# Nanobody edits against a DUF3310 domain-containing protein

Target, a DUF3310 domain-containing protein: MSVDLVNNPPHYSAFGFESLELLEKVFNLMPEKNMIFYIGNALKYSIRSKFKGNEIQDLKKIEFYIKRCSKLISEDFKIFESKEIMCYLTKISEKDFKLFLLINDIIHFALNPSQRNYNAVENHIKKYIRERI

Starting nanobody (the binder), numbered sequentially: QVQLVESGGGLVQPRGSLRLSCAASGFISSIYAMSWYRQAPGKEREMVSTIFLPSGSTNYSDSVKGRFTISRDNAKNTVYLHMNSLKPEDTAVYYCNAWSLSFRPWGQGTQVTVSS

In silico complex, binder last:
């Protein structure tokens, strides 16, 4: 039993891709660069929540990082297309559809920062947590 | 922008069937998934079914699994919800929603009423 730690390192993602690949695509498109750290952590904990440790704790971290974005919203709007992001979202949906819905809302907010989209994510995280207690 | 128009709602007997249609127009190349939601009086809007355009993968809420089927006609840019074995609790306004990175457009809804 050996793992190729140089060429094929172990992944935390159960979805058949490196989470960093998705994050880098999202970061490149984000209109609010000052949100990258918070969005990156929210997505990281979303992706890993399925297979490591305390799911509720990871979900609470997502909520924490999303709340840090609340004062950074610029209401900037652009039209985005990315077949790569769509492909990654599809892979997540095939393994865990409810998690896909949450990750999709986070990405949608990251790419379209607005109070409306912030509220949608915040409410979704609370609902998602409530359903797992 | 993307515009969604639902049709096919109506009054139906229990155990009956209906087919809802959602026609998409406008900037449809940005859409990667389409969903049906429903909202009964006094209740929160809930997801019913979703179809992903790249893979054709589908998902269903537990309340409709085995009874409803979502499908797409790519040539017509139309998504269908085939509803079978209808129950009074399926009575709701059914909404079409599209998923894109930039937009989350909704249709105006179509009423489905299953008589008790």
């Amino acid at each position: 039993m050996s793992v190729d730690l140089v060429n094929n390192p172990p992944h935390y993602s159960a979805f058949g891709f490196e989470s960093l690949e998705l994050l880098e695509k999202v970061f490149n498109l984000m209109p609010e660069k000052n949100m990258i750290f918070y969005i990156g952590n929210a997505l990281k904990y979303s992706i890993r929540s399925k297979f490591k440790g305390n799911e509720i704790q990871d979900l609470k971290k997502i909520e924490f990082y999303i709340k840090r974005c609340s004062k950074l919203i610029s209401e900037d709007f652009k039209i985005f297309e990315s077949k790569e992001i769509m492909c990654y979202l599809t892979k997540i949906s095939e393994k865990d559809f409810k998690l896909f819905l949450l990750i999709n809302d986070i990405i949608h907010f990251a790419l379209n920062p607005s109070q409306r989209n912030y509220n949608a994510v915040e409410n979704h995280i609370k609902k998602y947590i409530r359903e797992r207690i | 922008q993307v515009q969604l128009v639902e049709s096919g709602g109506g009054l139906v007997q229990p155990r009956g069937s209906l087919r809802l249609s959602c026609a998409a127009s406008g900037f449809i190349s940005s859409i990667y998934a389409m969903s049906w939601y429903r909202q009964a009086p006094g209740k929160e809007r809930e997801m019913v079914s979703t179809i992903f355009l790249p893979s054709g993968s589908t998902n269903y809420s537990d309340s409709v699994k085995g009874r409803f089927t979502i499908s797409r006609d790519n040539a017509k840019n139309t998504v269908y919800l085939h509803m079978n074995s209808l129950k009074p609790e399926d009575t709701a306004v059914y909404y079409c929603n599209a998923w894109s990175l930039s937009f989350r457009p909704w249709g105006q809804g179509t009423q489905v009423t299953v008589s008790s």

All structures and outcomes here are computed predictions, and none has been tested by experiment.

## Step 1: R to S at position 104

In the binder's CDR3, R104 forms a salt bridge with target D105 and rests against H108. What does a small, uncharged side chain do here?

Result: The edit is disfavored by the calculation, and no reliable pose emerges. Serine cannot make the salt bridge, which may matter in this parent sequence.

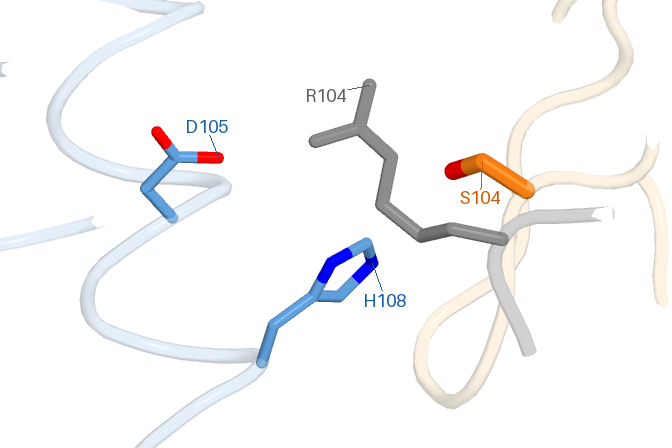
R to S at position 104 near target D105 and H108, with the old side chain gray, the new one orange and target residues blue. The close-ups each come from a single predicted structure, whose polar contacts are dashed; the text goes by what most predictions agree on, which may be fewer bonds.

## Step 2: S to D at position 29, Y to F at 32, F to K at 52, F to L at 103

In CDR1, binder S29 hydrogen-bonds to target E81, while Y32 touches target M86, L89 and F100 and hydrogen-bonds to N104. Binder F52 (CDR2) meets target S93, F97 and F100, and binder F103 (CDR3) meets target I79. How does the combination fare?

Result: It ranks worse, with no dependable pose. Aspartate beside a glutamate and lysine against aromatic rings are both plausible causes, but neither is isolated.

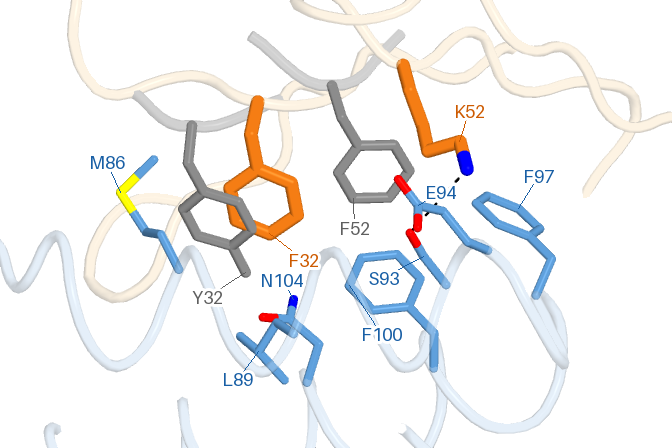
Y to F at position 32 and F to K at 52, with target M86, F97, F100 and N104.

## Step 3: S to T at position 30, Y to T at 32, S to Y at 57, S to R at 102

Binder S30 touches target E81, and Y32 lies on the target's M86 patch. Binder S57 (CDR2) hydrogen-bonds to target E94, and S102 (CDR3) to the target's F80 backbone, beside I79. Does this reshaping help?

Result: Predicted binding is weaker, and the pose is uncertain. Removing the ring at 32 or crowding the two serine sites at 57 and 102 could be responsible.

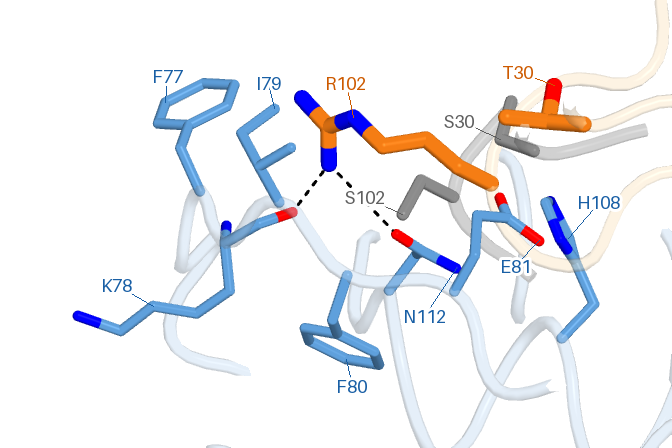
S to R at position 102 and S to T at 30, with target I79, F80 and E81.

## Step 4: N to I at position 59, W to S at 99, L to N at 101, F to W at 103

Binder N59 (CDR2) touches target F97. In CDR3, W99 meets target L101 and N104, and F103 meets target I79. Binder L101 nestles among target F80, E81, S82, I85 and L111, its backbone bonding to H108 and N112. What follows from changing all four?

Result: The set is predicted to be harmful and yields no convincing pose. Two hydrophobic side chains become polar at once, a likely but unproven cause.

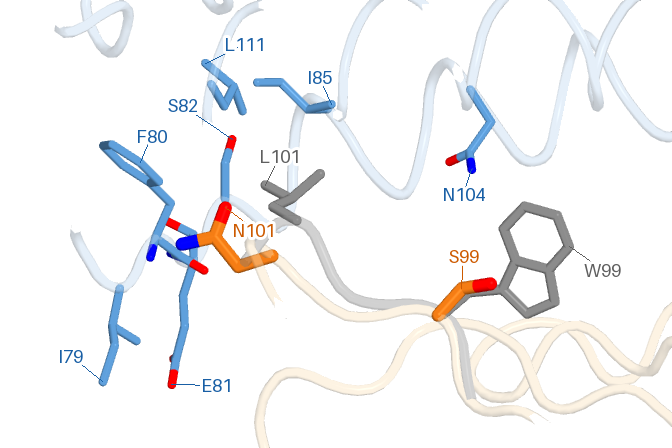
L to N at position 101 and W to S at 99, overlaid on the parent's pose near target F80, I85, N104 and L111.

## Step 5: L to Y at position 101

Binder L101 occupies the site bordered by target F80, I85 and L111. How does an aromatic ring compare?

Result: The variant ranks far worse and cannot be placed with confidence. Tyrosine is probably too long and rigid for this site.

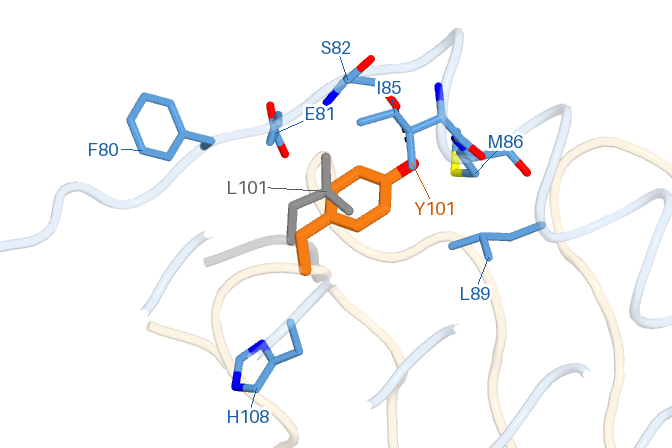
L to Y at position 101, with target F80, S82, I85 and M86.

## Step 6: T to D at position 50

Binder T50, in CDR2, lies against target F97. What is the effect of a negative charge?

Result: The calculation disfavors it and finds no reliable pose. A carboxylate against a phenyl ring would likely lose water without gaining a partner.

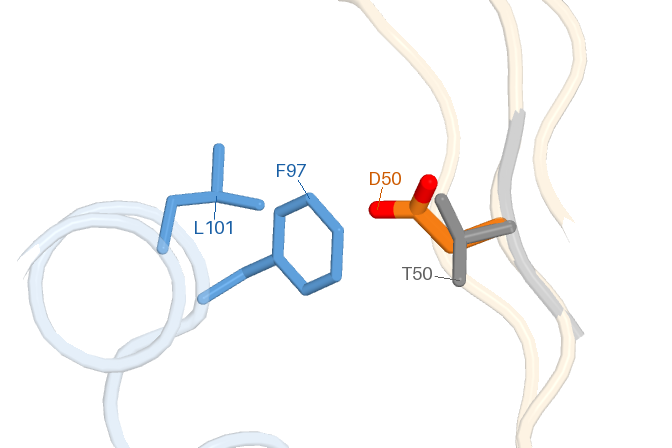
T to D at position 50, overlaid on the parent's pose near target F97 and L101.

## Step 7: I to T at position 28, Y to F at 32, S to N at 57, F to Y at 103

Binder I28 (CDR1) has no consistent contact. Y32 covers target M86, L89 and F100 and bonds to N104, S57 bonds to target E94, and F103 touches target I79. How do these edits rank together?

Result: Predicted binding is much stronger, and this becomes the parent sequence. F32 keeps the hydrophobic contacts without the hydrogen bond, N57 still bonds to target E94, Y103 moves onto target F77, and T28 grazes target I79. Binder S30 takes over from S29 in bonding to target E81 and also reaches M86. CDR1 may sit better, though no single edit can be credited.

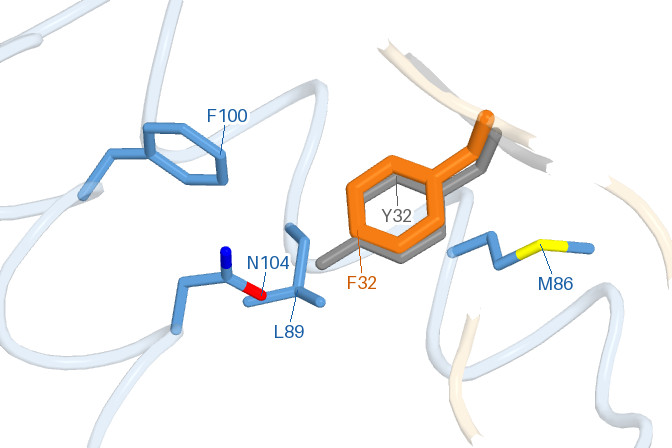
Y to F at position 32, with target M86, L89, F100 and N104.

## Step 8: R to P at position 104

Binder R104 pairs with target D105 and touches H108. What happens with proline?

Result: The edit is predicted to be very harmful, leaving no trustworthy pose. Besides removing the charge, proline restricts the backbone and may distort CDR3.

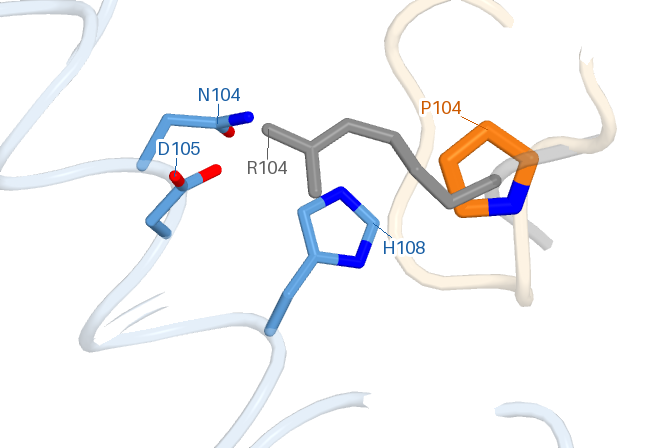
R to P at position 104, with target N104, D105 and H108.

## Step 9: F to I at position 32

Binder F32 spans target M86, L89 and F100. How does a branched hydrophobic side chain compare?

Result: It ranks far worse. I32 reaches only target M86, while binder S30 loses target M86 and binder W99 loses target F100. The patch seems to need the reach and flat face of a ring.

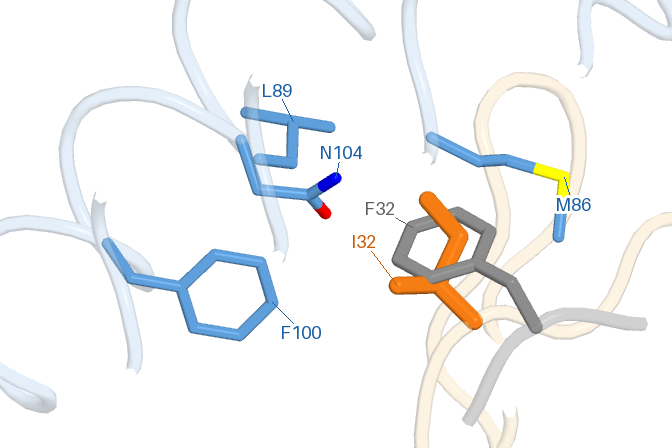
F to I at position 32, with target M86, L89 and F100.

## Step 10: W to Y at position 99

Binder W99 rests on target F100 and L101. What does a smaller aromatic side chain do?

Result: The edit is favored by the calculation and joins the parent sequence. Y99 keeps both contacts and adds target N104, suggesting that the single ring fits this stretch of helix better.

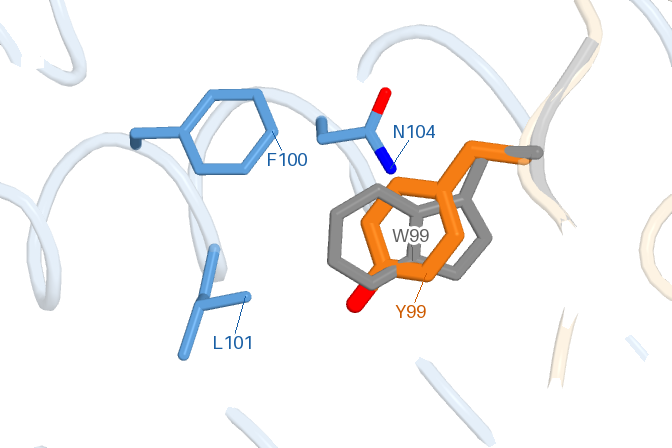
W to Y at position 99, with target F100, L101 and N104.

## Step 11: F to Y at position 32, Y to F at 99, S to A at 102, Y to F at 103

Binder F32 and Y99 share target F100. Binder S102 and Y103 both touch target F77 and I79, and S102 hydrogen-bonds to the backbone of target K78 and F80. What comes of adding one hydroxyl and removing three?

Result: Predicted binding is much weaker. Y32 regains its bond to target N104 and F99 keeps its contacts, but A102 and F103 retain only target I79. Binder S30 also stops bonding to target E81. The loosened hold on the target loop may explain the drop.

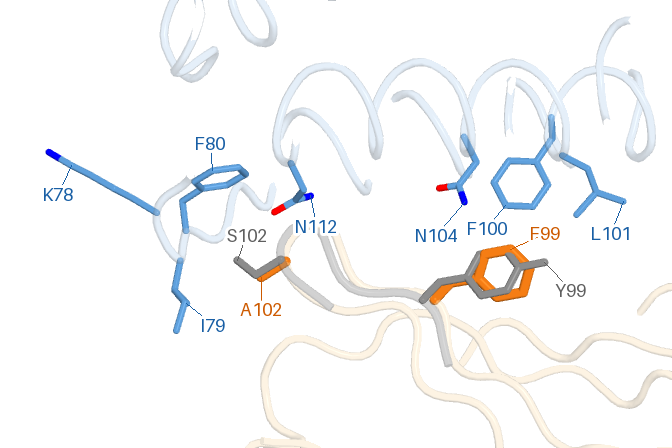
S to A at position 102 and Y to F at 99, with target K78, F80, F100 and N104.

## Step 12: P to L at position 54, S to T at 55, S to T at 100

Binder P54 and S55, in CDR2, have no regular contacts, and S100, in CDR3, only brushes target H108. Do larger side chains make a difference?

Result: The trio is predicted to be helpful and is carried forward. L54 meets target M86 and C87, T55 hydrogen-bonds to target E94, and T100 makes a backbone hydrogen bond with target H108. Binder E44 switches its salt bridge from target R130 to K127, and binder F52 trades target F100 for E94. Broader coverage of the helix may help, but the edits are not separated.

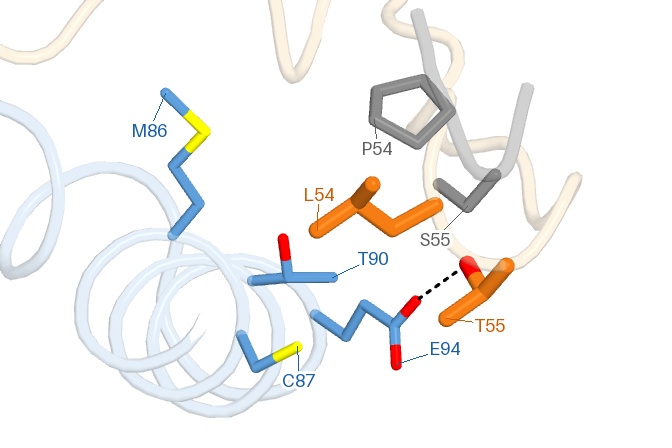
P to L at position 54 and S to T at 55, with target M86, C87 and E94.

## Step 13: L to S at position 101

Binder L101 now sits among target E81, S82, I85 and M86. How does a small polar residue fare?

Result: The calculation strongly disfavors it. S101 bonds to the backbone of target F80 and S82 and still touches I85, while binder T55 loses target E94. The new bonds apparently cannot replace leucine's nonpolar bulk.

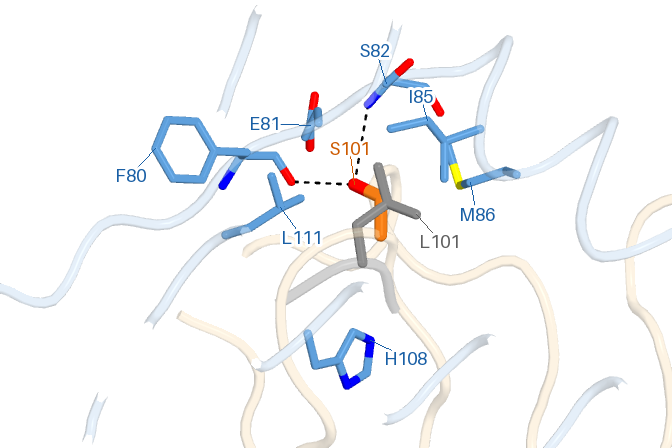
L to S at position 101, with target F80, S82, I85 and M86.

## Step 14: F to D at position 52

Binder F52 lies along target T90, S93, E94 and F97. What does aspartate do on this helix face?

Result: Predicted binding is far weaker. D52 hydrogen-bonds to target S93 and still touches F97, but binder M47, L54 and T55 each lose a contact. Losing the ring and placing a negative charge near target E94 probably both contribute.

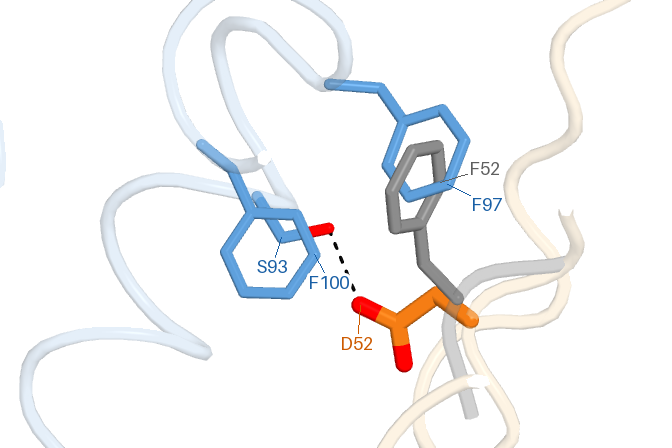
F to D at position 52, with the old binder overlaid on the new pose near target S93, F97 and F100.

## Step 15: Y to W at position 103

Binder Y103 touches target F77 and I79. How does a larger ring system rank?

Result: It ranks worse. W103 keeps target F77 and gains a backbone hydrogen bond with H108, but leaves I79. The bulkier ring may fit the loop less well, though the contacts alone do not settle this.

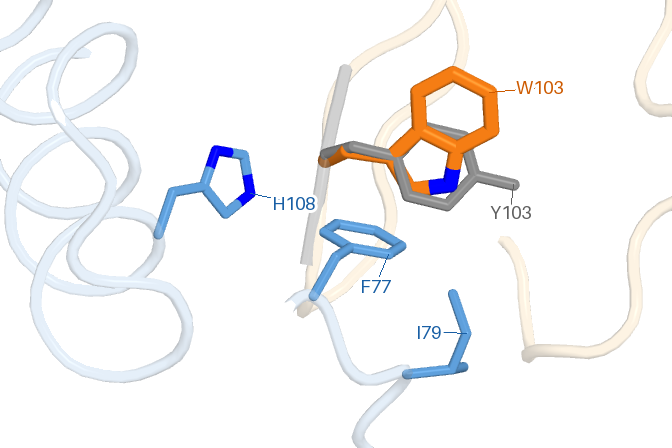
Y to W at position 103, with target F77, I79 and H108.

## Step 16: F to W at position 32, Y to I at 99, S to L at 102, Y to V at 103

Binder F32 covers target M86, L89 and F100, and Y99 covers target F97, F100 and L101. Binder S102 and Y103 hold the target loop from F77 to F80. What is the effect of these nonpolar replacements?

Result: They are predicted to be very harmful, with no credible pose. Two rings and the serine hydroxyl disappear together, so the cause cannot be assigned.

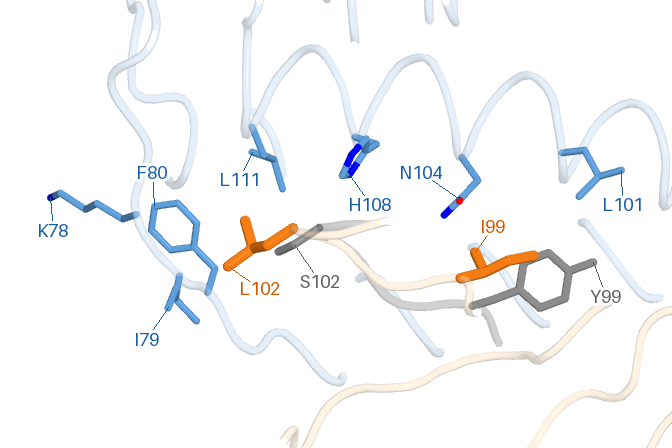
S to L at position 102 and Y to I at 99, with target K78, F80, L101 and N104.

## Step 17: A to G at position 33, L to D at 54, N to S at 57, R to S at 104

Binder A33 (CDR1) has no lasting contact, L54 touches target M86 and C87, and N57 bonds to target E94. Binder R104 now only skims target L101 and H108. How does the set compare?

Result: The edits are predicted to be harmless, ranking about level, and the parent sequence stays. G33 and D54 make no stable contact, S57 keeps the bond to target E94, and S104 grazes target N104 and H108. Unless effects cancel, these positions are tolerant. Serine at 104 may cost less than in step 1 because the salt bridge is already absent.

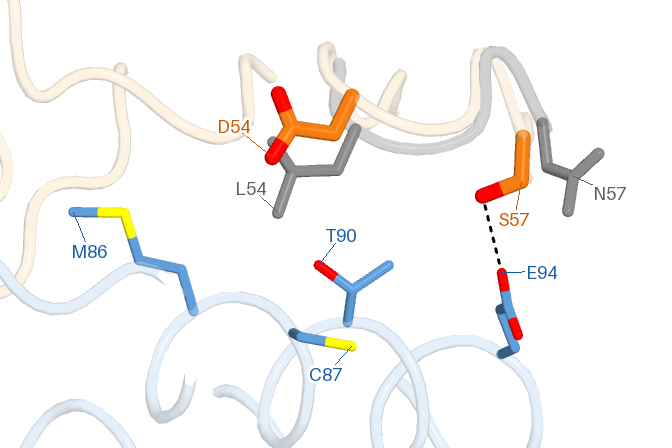
N to S at position 57 and L to D at 54, with target M86, C87 and E94.

## Step 18: S to L at position 30, L to Y at 54, S to R at 102, Y to W at 103

Binder S30 lightly touches target E81 and M86, and L54 meets target M86 and C87. Binder S102 bonds to the backbone of target K78 and F80, while Y103 rests on target F77 and I79. What does extra bulk do?

Result: The variant ranks far worse. L30 touches target E81, but Y54 and W103 hardly reach the target. R102 bonds to target K78 and N112 and touches F77 and F80, yet loses the F80 bond. Binder T55 also releases target E94. Crowding may shift the binder, and only tryptophan at 103 is separately shown to be disfavored.

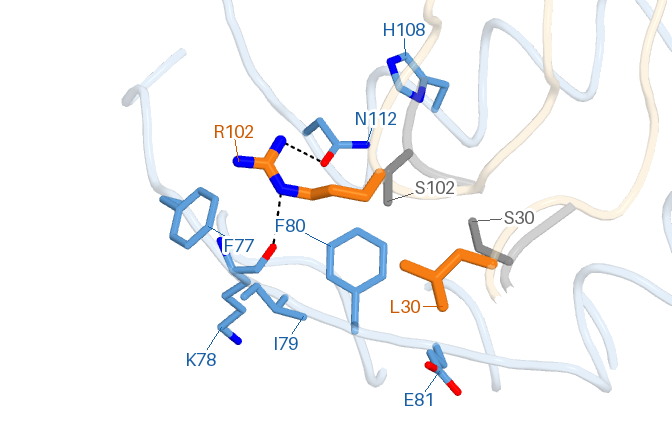
S to R at position 102 and S to L at 30, with target K78, F80, E81 and N112.

## The best design

The design from step 12 ranks best overall. It carries the edits of steps 7, 10 and 12, has a confidently modelled interface, and is predicted to bind much more strongly than the start.

Final sequence: QVQLVESGGGLVQPRGSLRLSCAASGFTSSIFAMSWYRQAPGKEREMVSTIFLLTGNTNYSDSVKGRFTISRDNAKNTVYLHMNSLKPEDTAVYYCNAYTLSYRPWGQGTQVTVSS

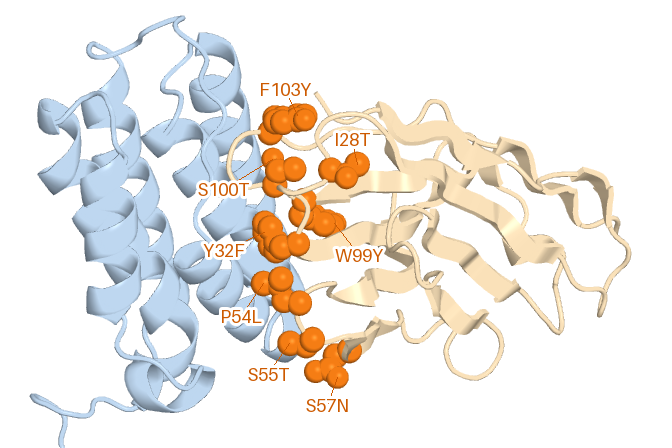
The whole final complex, with the target pale blue, the binder pale orange and side chains that differ from the start as orange spheres.

## What this target wants from a binder

The predictions favor aromatic rings along the target's helices: binder F32 on target M86, L89 and F100, binder F52 on target T90 to F97, and binder Y99 on target F97, F100 and L101. At binder position 101, beside target I85 and M86, leucine ranks far above both tyrosine and serine.

At the target loop from F77 to F80, they favor a small hydrogen-bonding serine at binder position 102 and tyrosine at 103, although serine is only ever replaced alongside other edits. Polar side chains at binder positions 55 and 57 suit target E94, while positions 33 and 54 appear more forgiving.

The calculation disfavors aspartate at binder positions 50 and 52 near target F97, isoleucine at 32, tryptophan at 103 and proline at 104. New hydrogen bonds do not appear to make up for lost hydrophobic fit.